# An antibody interface with an Aspergillus ABM domain-containing protein

The target was an ABM domain-containing protein from Aspergillus.

Target sequence: MSSDAIYNIVKLVPKPGKYDEVVEAFAALAKHIETHEPKTQIYFAIRPEGTDELIIVEKYTDAANLKEHALTQEFKNFSRRLAPCLAQPPEMKRSKFLTGFDGRSKI

Starting antibody Fv, numbered sequentially along each chain: VH: EVQLVQSGAEVKKPGASVKVSCKASGYNFIEYTEHWVRQAPGQGLEWIGGIMLLLDLRFYRRKFQGRVTMTADTSTSTVYMELSSLRSEDTAVYYCARARLGKNYFDYWGQGTLVTVSS VL: DVQVTQSPSSLSASVGDRVTITCRSSESLLDSDGINRLSWYLHKPGKAPQLLIYEASNRASGVPDRFSGSGSGTDFTLTISSLQPEDFATYYCQQGRKIPYTFGQGTKVEIK

Predicted starting complex, target first:
Amino acid sequence: MSSDAIYNIVKLVPKPGKYDEVVEAFAALAKHIETHEPKTQIYFAIRPEGTDELIIVEKYTDAANLKEHALTQEFKNFSRRLAPCLAQPPEMKRSKFLTGFDGRSKI
Amino acid sequence: EVQLVQSGAEVKKPGASVKVSCKASGYNFIEYTEHWVRQAPGQGLEWIGGIMLLLDLRFYRRKFQGRVTMTADTSTSTVYMELSSLRSEDTAVYYCARARLGKNYFDYWGQGTLVTVSS
Amino acid sequence: DVQVTQSPSSLSASVGDRVTITCRSSESLLDSDGINRLSWYLHKPGKAPQLLIYEASNRASGVPDRFSGSGSGTDFTLTISSLQPEDFATYYCQQGRKIPYTFGQGTKVEIK
Repeated sequence: MSSDAIYNIVKLVPKPGKYDEVVEAFAALAKHIETHEPKTQIYFAIRPEGTDELIIVEKYTDAANLKEHALTQEFKNFSRRLAPCLAQPPEMKRSKFLTGFDGRSKI
Repeated sequence: EVQLVQSGAEVKKPGASVKVSCKASGYNFIEYTEHWVRQAPGQGLEWIGGIMLLLDLRFYRRKFQGRVTMTADTSTSTVYMELSSLRSEDTAVYYCARARLGKNYFDYWGQGTLVTVSS
Repeated sequence: DVQVTQSPSSLSASVGDRVTITCRSSESLLDSDGINRLSWYLHKPGKAPQLLIYEASNRASGVPDRFSGSGSGTDFTLTISSLQPEDFATYYCQQGRKIPYTFGQGTKVEIK
């Protein structure tokens, strides 16, 4: 496993009534990343059951990829849209791969 | 060594503005959120708001919305809080404090800045 | 807003006494990850507040082991097992579950 890859786990907690707007903002950013940021290998959101939270899972090739992503106008637009929608600041855990797999060969 | 060093005491008239600075050293400034908490004479601690530098997000307590602006200068590792339309009840010691990203408790605090609002 | 209320508002104690301060939250502070977002601070006049306990029960770096935190959900306790001369101060609990972050009204611990 490459020791350079960076994983982020991000928790977003929308204000009451703002859940769908946060999801829409993330979806727009994720679509841009999928199309224009091929070094970003994982970028999706999931909802823990029984919550109104989002958990975002991100994987970057290396620190340079993460830095480049963070400087994009699309990420800044997302952040600006996000701020009024959140009940608490984002929780972010930068991580390294420990064990398991995050991709599977196509059949 | 982690340090948060704030600007000096201010005396203001009602209706004026004040801008308090907080210079951070000894840590990676962008990996933290920076917050402002005040204590009026004889009162408890009151959170004003915070700035998440990595995402350029600002969160303000509702009662200060429209009167407070928080900014940062990453080249000098300095955050600023500006409070406008000052009233006598804004007389307080203003603290800056940091929290690690993803945390919601303040592990280091500045020394405090007394702001006195009197006619 | 989430309110937190401390009890007592003040107390007088002697060096060596066991001191217990409670903090009650208007909403559960137990987050989805199983962590209680409650912290405790010590504050002396003319000094910056000092973090004592984070996430309900963890001592901050450099905090003596006579300080302990306990509780979950809405009810939390700070215990000082044997009060020392430097412990005479005002203590605050703080909830970190939702913005705005809020502090208890404080508990002043005075020397007898």

All structures and effects described here were computed, so each verdict rests on a prediction and not on an assay.

## The light-chain loops and CDR-H2

The first mutant changed light-chain serine 32 to glycine and light-chain isoleucine 99 to arginine, and was predicted to destabilize the complex severely. In the parent, Ser32 of CDR-L1 hydrogen-bonded to target Glu53, while Ile99 of CDR-L3 lay against target Ala87 and Gln88 and formed a backbone-to-backbone hydrogen bond with Ala87. The mutant could not be placed reliably on the target. Losing a hydroxyl and putting a long, charged side chain into a packing position could each have contributed.

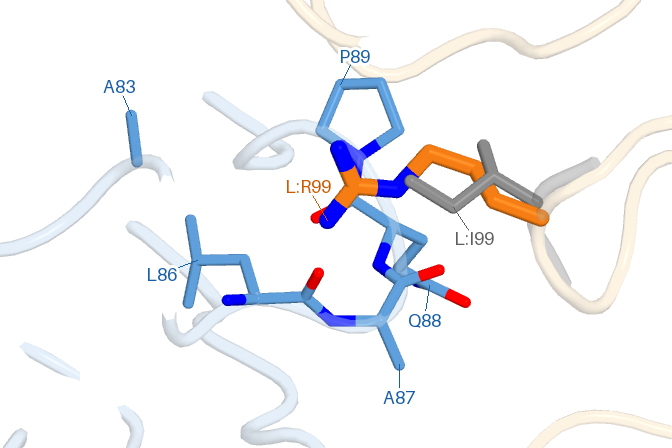
Light-chain isoleucine 99 to arginine, overlaid on the parent's pose near target Ala87, Gln88 and Pro89, with the old side chain gray, the new one orange and the target blue. Only one of the repeated predictions is pictured each time, with dashes for its possible hydrogen bonds; the discussion ignores those that don't recur across predictions.

Mutating heavy-chain leucine 55 to asparagine was disfavored by the calculation. This CDR-H2 leucine had rested on target Phe75 and Pro90, and without it the binding geometry became uncertain. Asparagine is similar in size but polar, which suggested that the site needed a hydrophobic occupant.

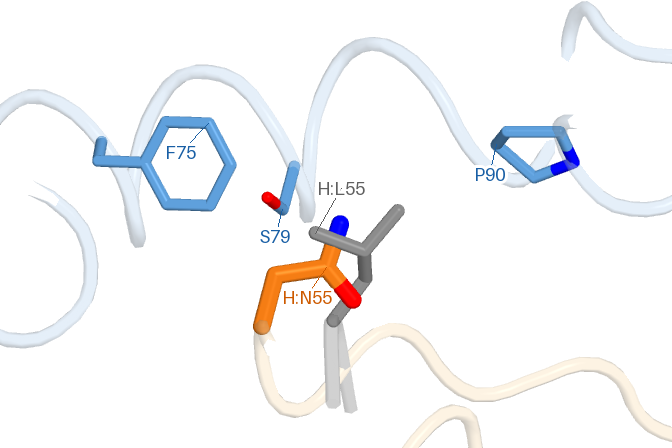
Heavy-chain leucine 55 to asparagine, beside target Phe75, Ser79 and Pro90.

The next mutant paired heavy-chain phenylalanine 59 to arginine with light-chain aspartate 31 to arginine, and was expected to hurt greatly. Phe59 had covered target Leu86 and Pro89, and Asp31 had formed a salt bridge with target Lys11, although it also lay near the like-charged Glu53. No dependable pose emerged. Charge on a nonpolar patch and repulsion from the lysine were both plausible causes, and the starting design remained the parent.

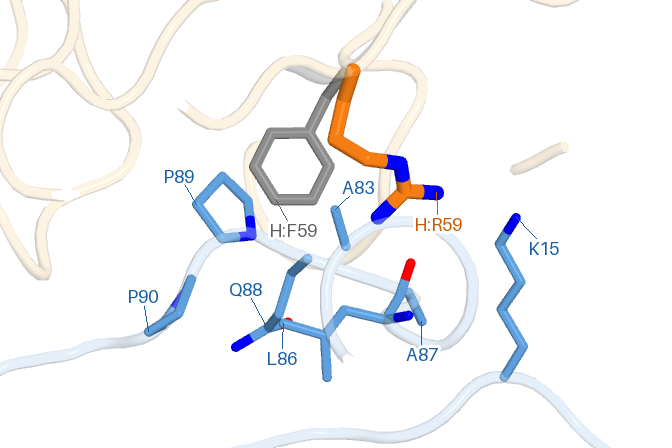
Heavy-chain phenylalanine 59 to arginine, overlaid on the parent's pose near target Ala83, Leu86 and Pro89.

## Around target Pro89, Pro90 and Met92

Three mutations then came together: heavy-chain leucine 55 to methionine, heavy-chain leucine 101 to asparagine and light-chain tyrosine 101 to phenylalanine. The combination was predicted to stabilize the complex strongly and became the parent. Heavy-chain Met55 kept the contacts with target Phe75 and Pro90, reached Met92 and made a backbone hydrogen bond to Ser79. In CDR-H3, Asn101 grazed target Pro90 and Glu91, where leucine had made no lasting contact.

On the light chain, Phe101 settled against target Pro89, which tyrosine had only brushed, and Arg97 gained a backbone hydrogen bond to target Gln88. Closer packing along this stretch probably helped, but no single mutation could take the credit.

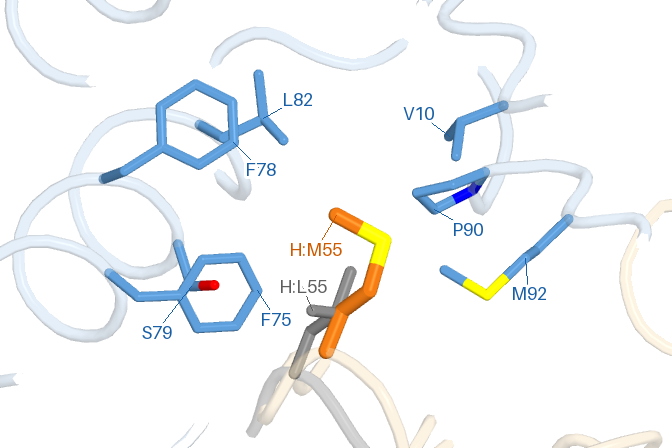
Heavy-chain leucine 55 to methionine, among target Val10, Phe75, Ser79, Pro90 and Met92.

Changing heavy-chain methionine 55 to isoleucine was expected to hurt. Isoleucine still met target Phe75 and Met92, but lost Pro90 and the hydrogen bond to Ser79. Its branch close to the backbone may have fitted less readily than the flexible methionine.

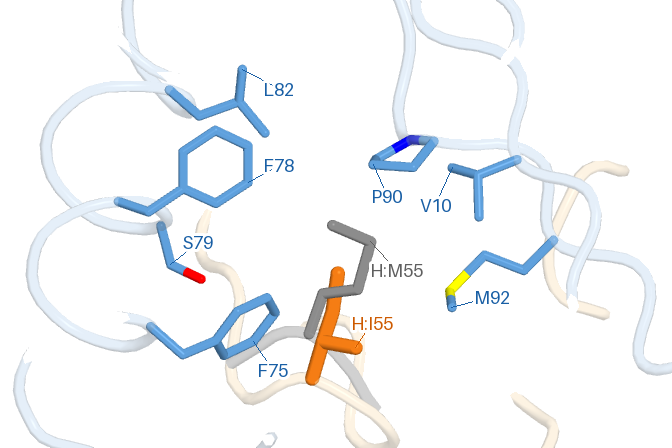
Heavy-chain methionine 55 to isoleucine, with target Phe75, Ser79, Pro90 and Met92.

## The heavy-chain loops and CDR-L3

Heavy-chain glutamate 34 to histidine was favored by the calculation and carried forward. Neither residue at this CDR-H1 position touched the target steadily, yet three other heavy-chain residues gained contacts: Met55 with target Val10, Leu57 with target Leu82, and Asn101 through a hydrogen bond to the backbone of target Met92. The effect was presumably indirect, perhaps a change in how the neighboring loops were supported.

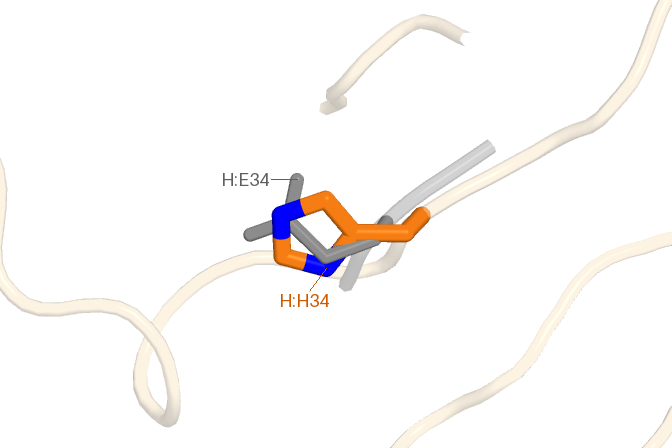
Heavy-chain glutamate 34 to histidine, with no target residue near enough to be drawn.

Heavy-chain methionine 55 to phenylalanine, combined with light-chain phenylalanine 101 to tyrosine, was predicted to destabilize the complex greatly. Heavy-chain Phe55 contacted target Phe75 and Pro90 and kept the bond to Ser79, but missed Val10 and Met92. Light-chain Tyr101 again only skimmed target Pro89. Other heavy-chain contacts with target Leu82, Ala83 and the Met92 backbone disappeared, and new light-chain polar contacts with target Lys11 evidently did not compensate. The rigid ring, the added hydroxyl or both may have disturbed the fit.

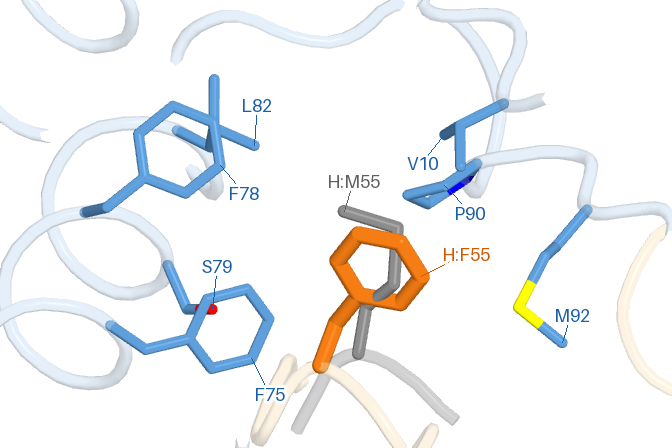
Heavy-chain methionine 55 to phenylalanine, among target Val10, Phe75, Pro90 and Met92.

Returning heavy-chain asparagine 101 to leucine left the predicted stability about the same. Leucine gave up the hydrogen bond and made only glancing contact with target Pro90 and Met92. Heavy-chain Met55 lost target Val10, while heavy-chain Met52 picked up target Met92, possibly offsetting the losses. The hydrogen bond therefore seemed dispensable, although the parent kept Asn101.

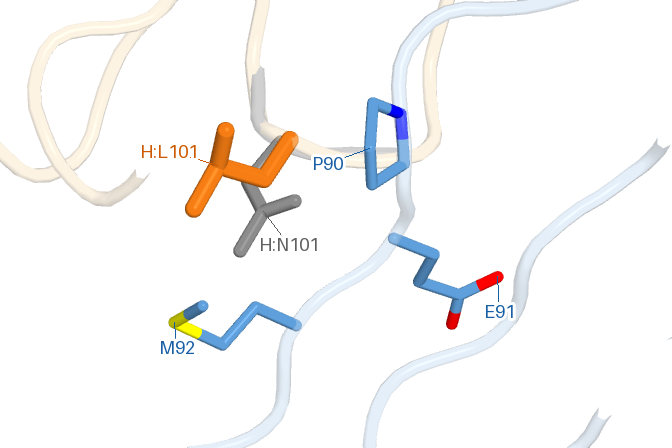
Heavy-chain asparagine 101 to leucine, beside target Pro90, Glu91 and Met92.

A mutant with heavy-chain threonine 33 to leucine and light-chain arginine 97 to leucine was expected to help, and both mutations passed into the parent. Heavy-chain Leu33 leaned on target Pro89, whereas threonine had made no persistent contact. Light-chain Leu97 preserved the hydrogen bond to target Gln88, which came from the backbone and so did not require arginine. Extra nonpolar cover on the proline was the visible gain, but the two mutations were not tested apart.

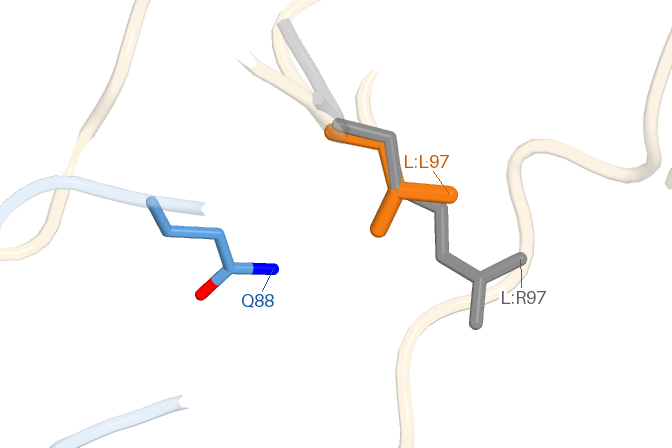
Light-chain arginine 97 to leucine, next to target Gln88.

## The polar contacts and the hydrophobic patch

Heavy-chain asparagine 101 to tyrosine together with light-chain aspartate 31 to threonine was disfavored by the calculation. The bulky tyrosine lost the hydrogen bond to the target's Met92 backbone and merely brushed Pro90, Glu91 and Met92. Light-chain Asp31 had by now been bonding to target Gln88, whereas Thr31 found no stable partner, and light-chain Leu97 also released that glutamine. Either site could have accounted for the decline.

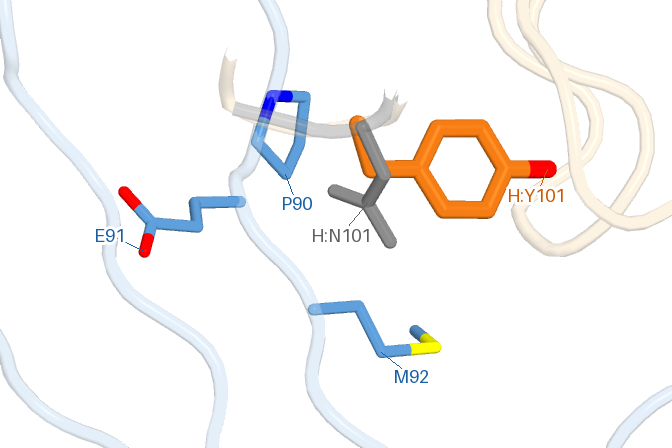
Heavy-chain asparagine 101 to tyrosine, facing target Pro90, Glu91 and Met92.

The calculation was essentially indifferent to heavy-chain methionine 55 to leucine. Leucine retained target Pro90, Met92 and the bond to Ser79, and exchanged Val10 for Phe75. Methionine stayed in the parent, but in this background either side chain appeared to fill the site.

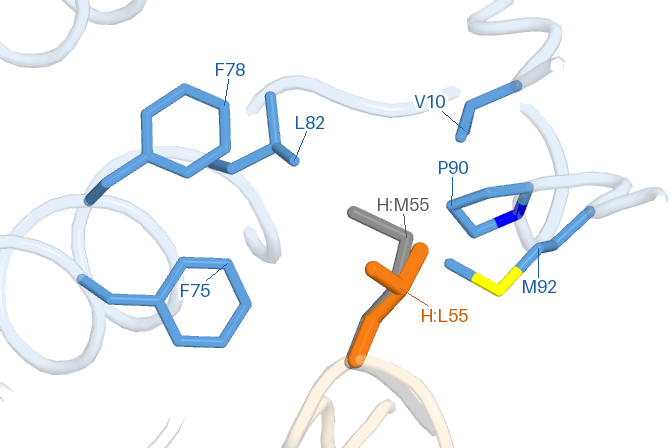
Heavy-chain methionine 55 to leucine, with target Val10, Phe75, Pro90 and Met92.

Light-chain aspartate 31 to glutamate was predicted to make little difference and was not adopted. The longer acid kept the hydrogen bond to target Gln88 and added a salt bridge to Lys11, but remained near the negative Glu53. The cost of desolvating and ordering flexible charged groups may have cancelled the new attraction.

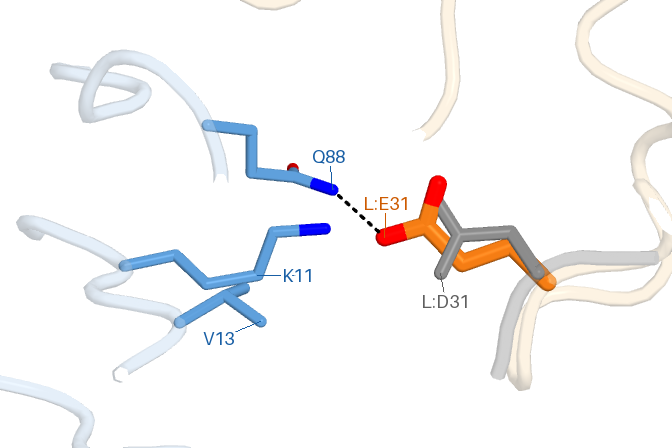
Light-chain aspartate 31 to glutamate, near target Lys11, Val13 and Gln88.

Combining heavy-chain phenylalanine 59 to tyrosine with light-chain leucine 97 to threonine was predicted to destabilize the complex. Heavy-chain Tyr59 held target Ala83 and Pro89 but lost Leu86, while light-chain Thr97 maintained the backbone bond to target Gln88. A hydroxyl may have been unwelcome on the nonpolar patch, though a cost from the threonine could not be excluded.

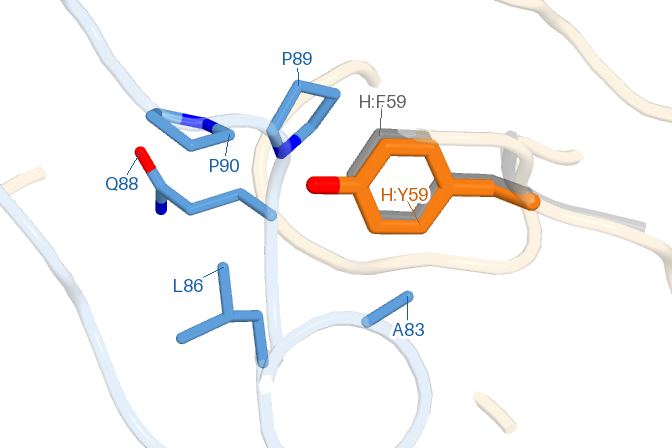
Heavy-chain phenylalanine 59 to tyrosine, by target Ala83, Leu86 and Pro89.

Heavy-chain methionine 55 to isoleucine, tried in the newer parent, was again expected to hurt. This time isoleucine kept target Pro90, Met92 and the bond to Ser79, and traded Val10 for Phe75, just as the tolerated leucine had. Its own contacts thus did not explain the result. Heavy-chain Phe59, however, lost target Ala83 and Leu86, hinting that branching near the backbone shifted CDR-H2.

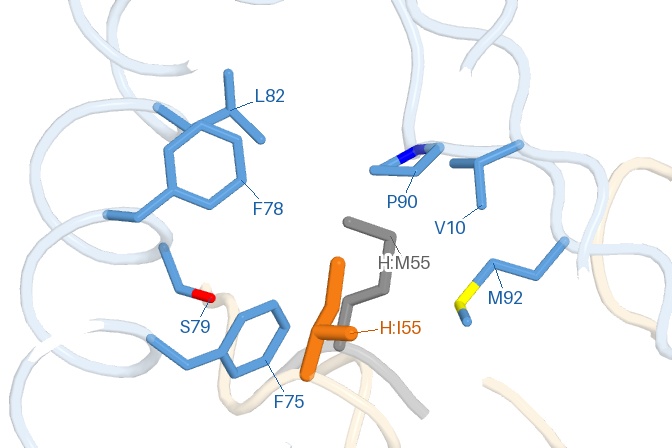
Heavy-chain methionine 55 to isoleucine, among target Val10, Phe75, Ser79, Pro90 and Met92.

Another mutant joined heavy-chain asparagine 101 to tyrosine with light-chain aspartate 31 to serine, and the calculation disfavored it. Tyrosine again replaced the hydrogen bond to target Met92 with marginal contacts, and serine, like threonine, failed to engage target Gln88. Heavy-chain Phe59 also lost target Ala83. Because both mutants of this kind added the ring and removed the acid, the two effects remained entangled.

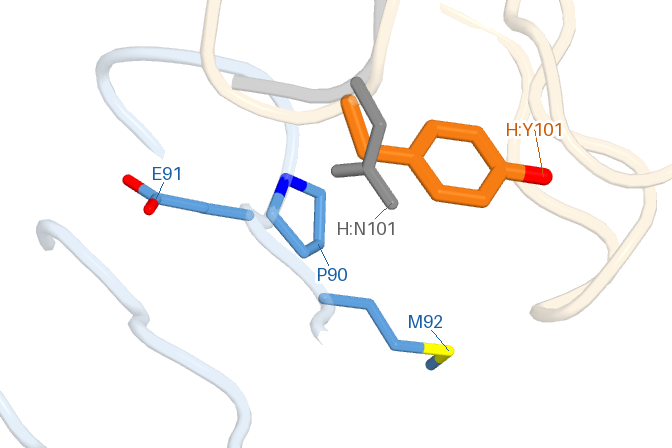
Heavy-chain asparagine 101 to tyrosine, alongside target Pro90, Glu91 and Met92.

## The interface as a whole

The best design carried heavy-chain Leu33, His34, Met55 and Asn101 with light-chain Leu97 and Phe101, and was predicted to form a far more stable complex than the starting antibody.

Final sequence: VH: EVQLVQSGAEVKKPGASVKVSCKASGYNFIEYLHHWVRQAPGQGLEWIGGIMLLMDLRFYRRKFQGRVTMTADTSTSTVYMELSSLRSEDTAVYYCARARNGKNYFDYWGQGTLVTVSS VL: DVQVTQSPSSLSASVGDRVTITCRSSESLLDSDGINRLSWYLHKPGKAPQLLIYEASNRASGVPDRFSGSGSGTDFTLTISSLQPEDFATYYCQQGLKIPFTFGQGTKVEIK

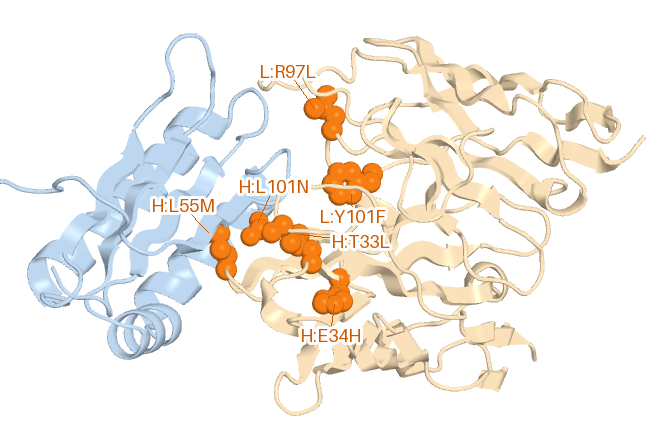
The final complex, with the target pale blue, the antibody pale orange and the side chains that differ from the start as orange spheres.

The predictions favored hydrophobic cover over target Pro89, Pro90 and Met92, extending to Ala83 and Leu86. Heavy-chain Met52, Leu54, Met55, Leu57 and Phe59 supplied much of it, while heavy-chain Leu33 and light-chain Ile99 and Phe101 gathered around target Pro89. Heavy-chain position 55 did best with methionine or leucine, and heavy-chain position 34, which made no steady contact, preferred histidine to glutamate. Backbone hydrogen bonds to target Ser79, Ala87 and Gln88 accompanied this packing. Either acid served at light-chain position 31, as did asparagine or leucine at heavy-chain position 101.

The calculation argued most directly against asparagine or isoleucine at heavy-chain position 55. The other warnings came only from paired mutations: arginine at heavy-chain 59 or light-chain 31 or 99, phenylalanine at heavy-chain 55, tyrosine at heavy-chain 59 or at position 101 of either chain, glycine at light-chain 32, threonine at light-chain 97, and serine or threonine in place of the acid at light-chain 31.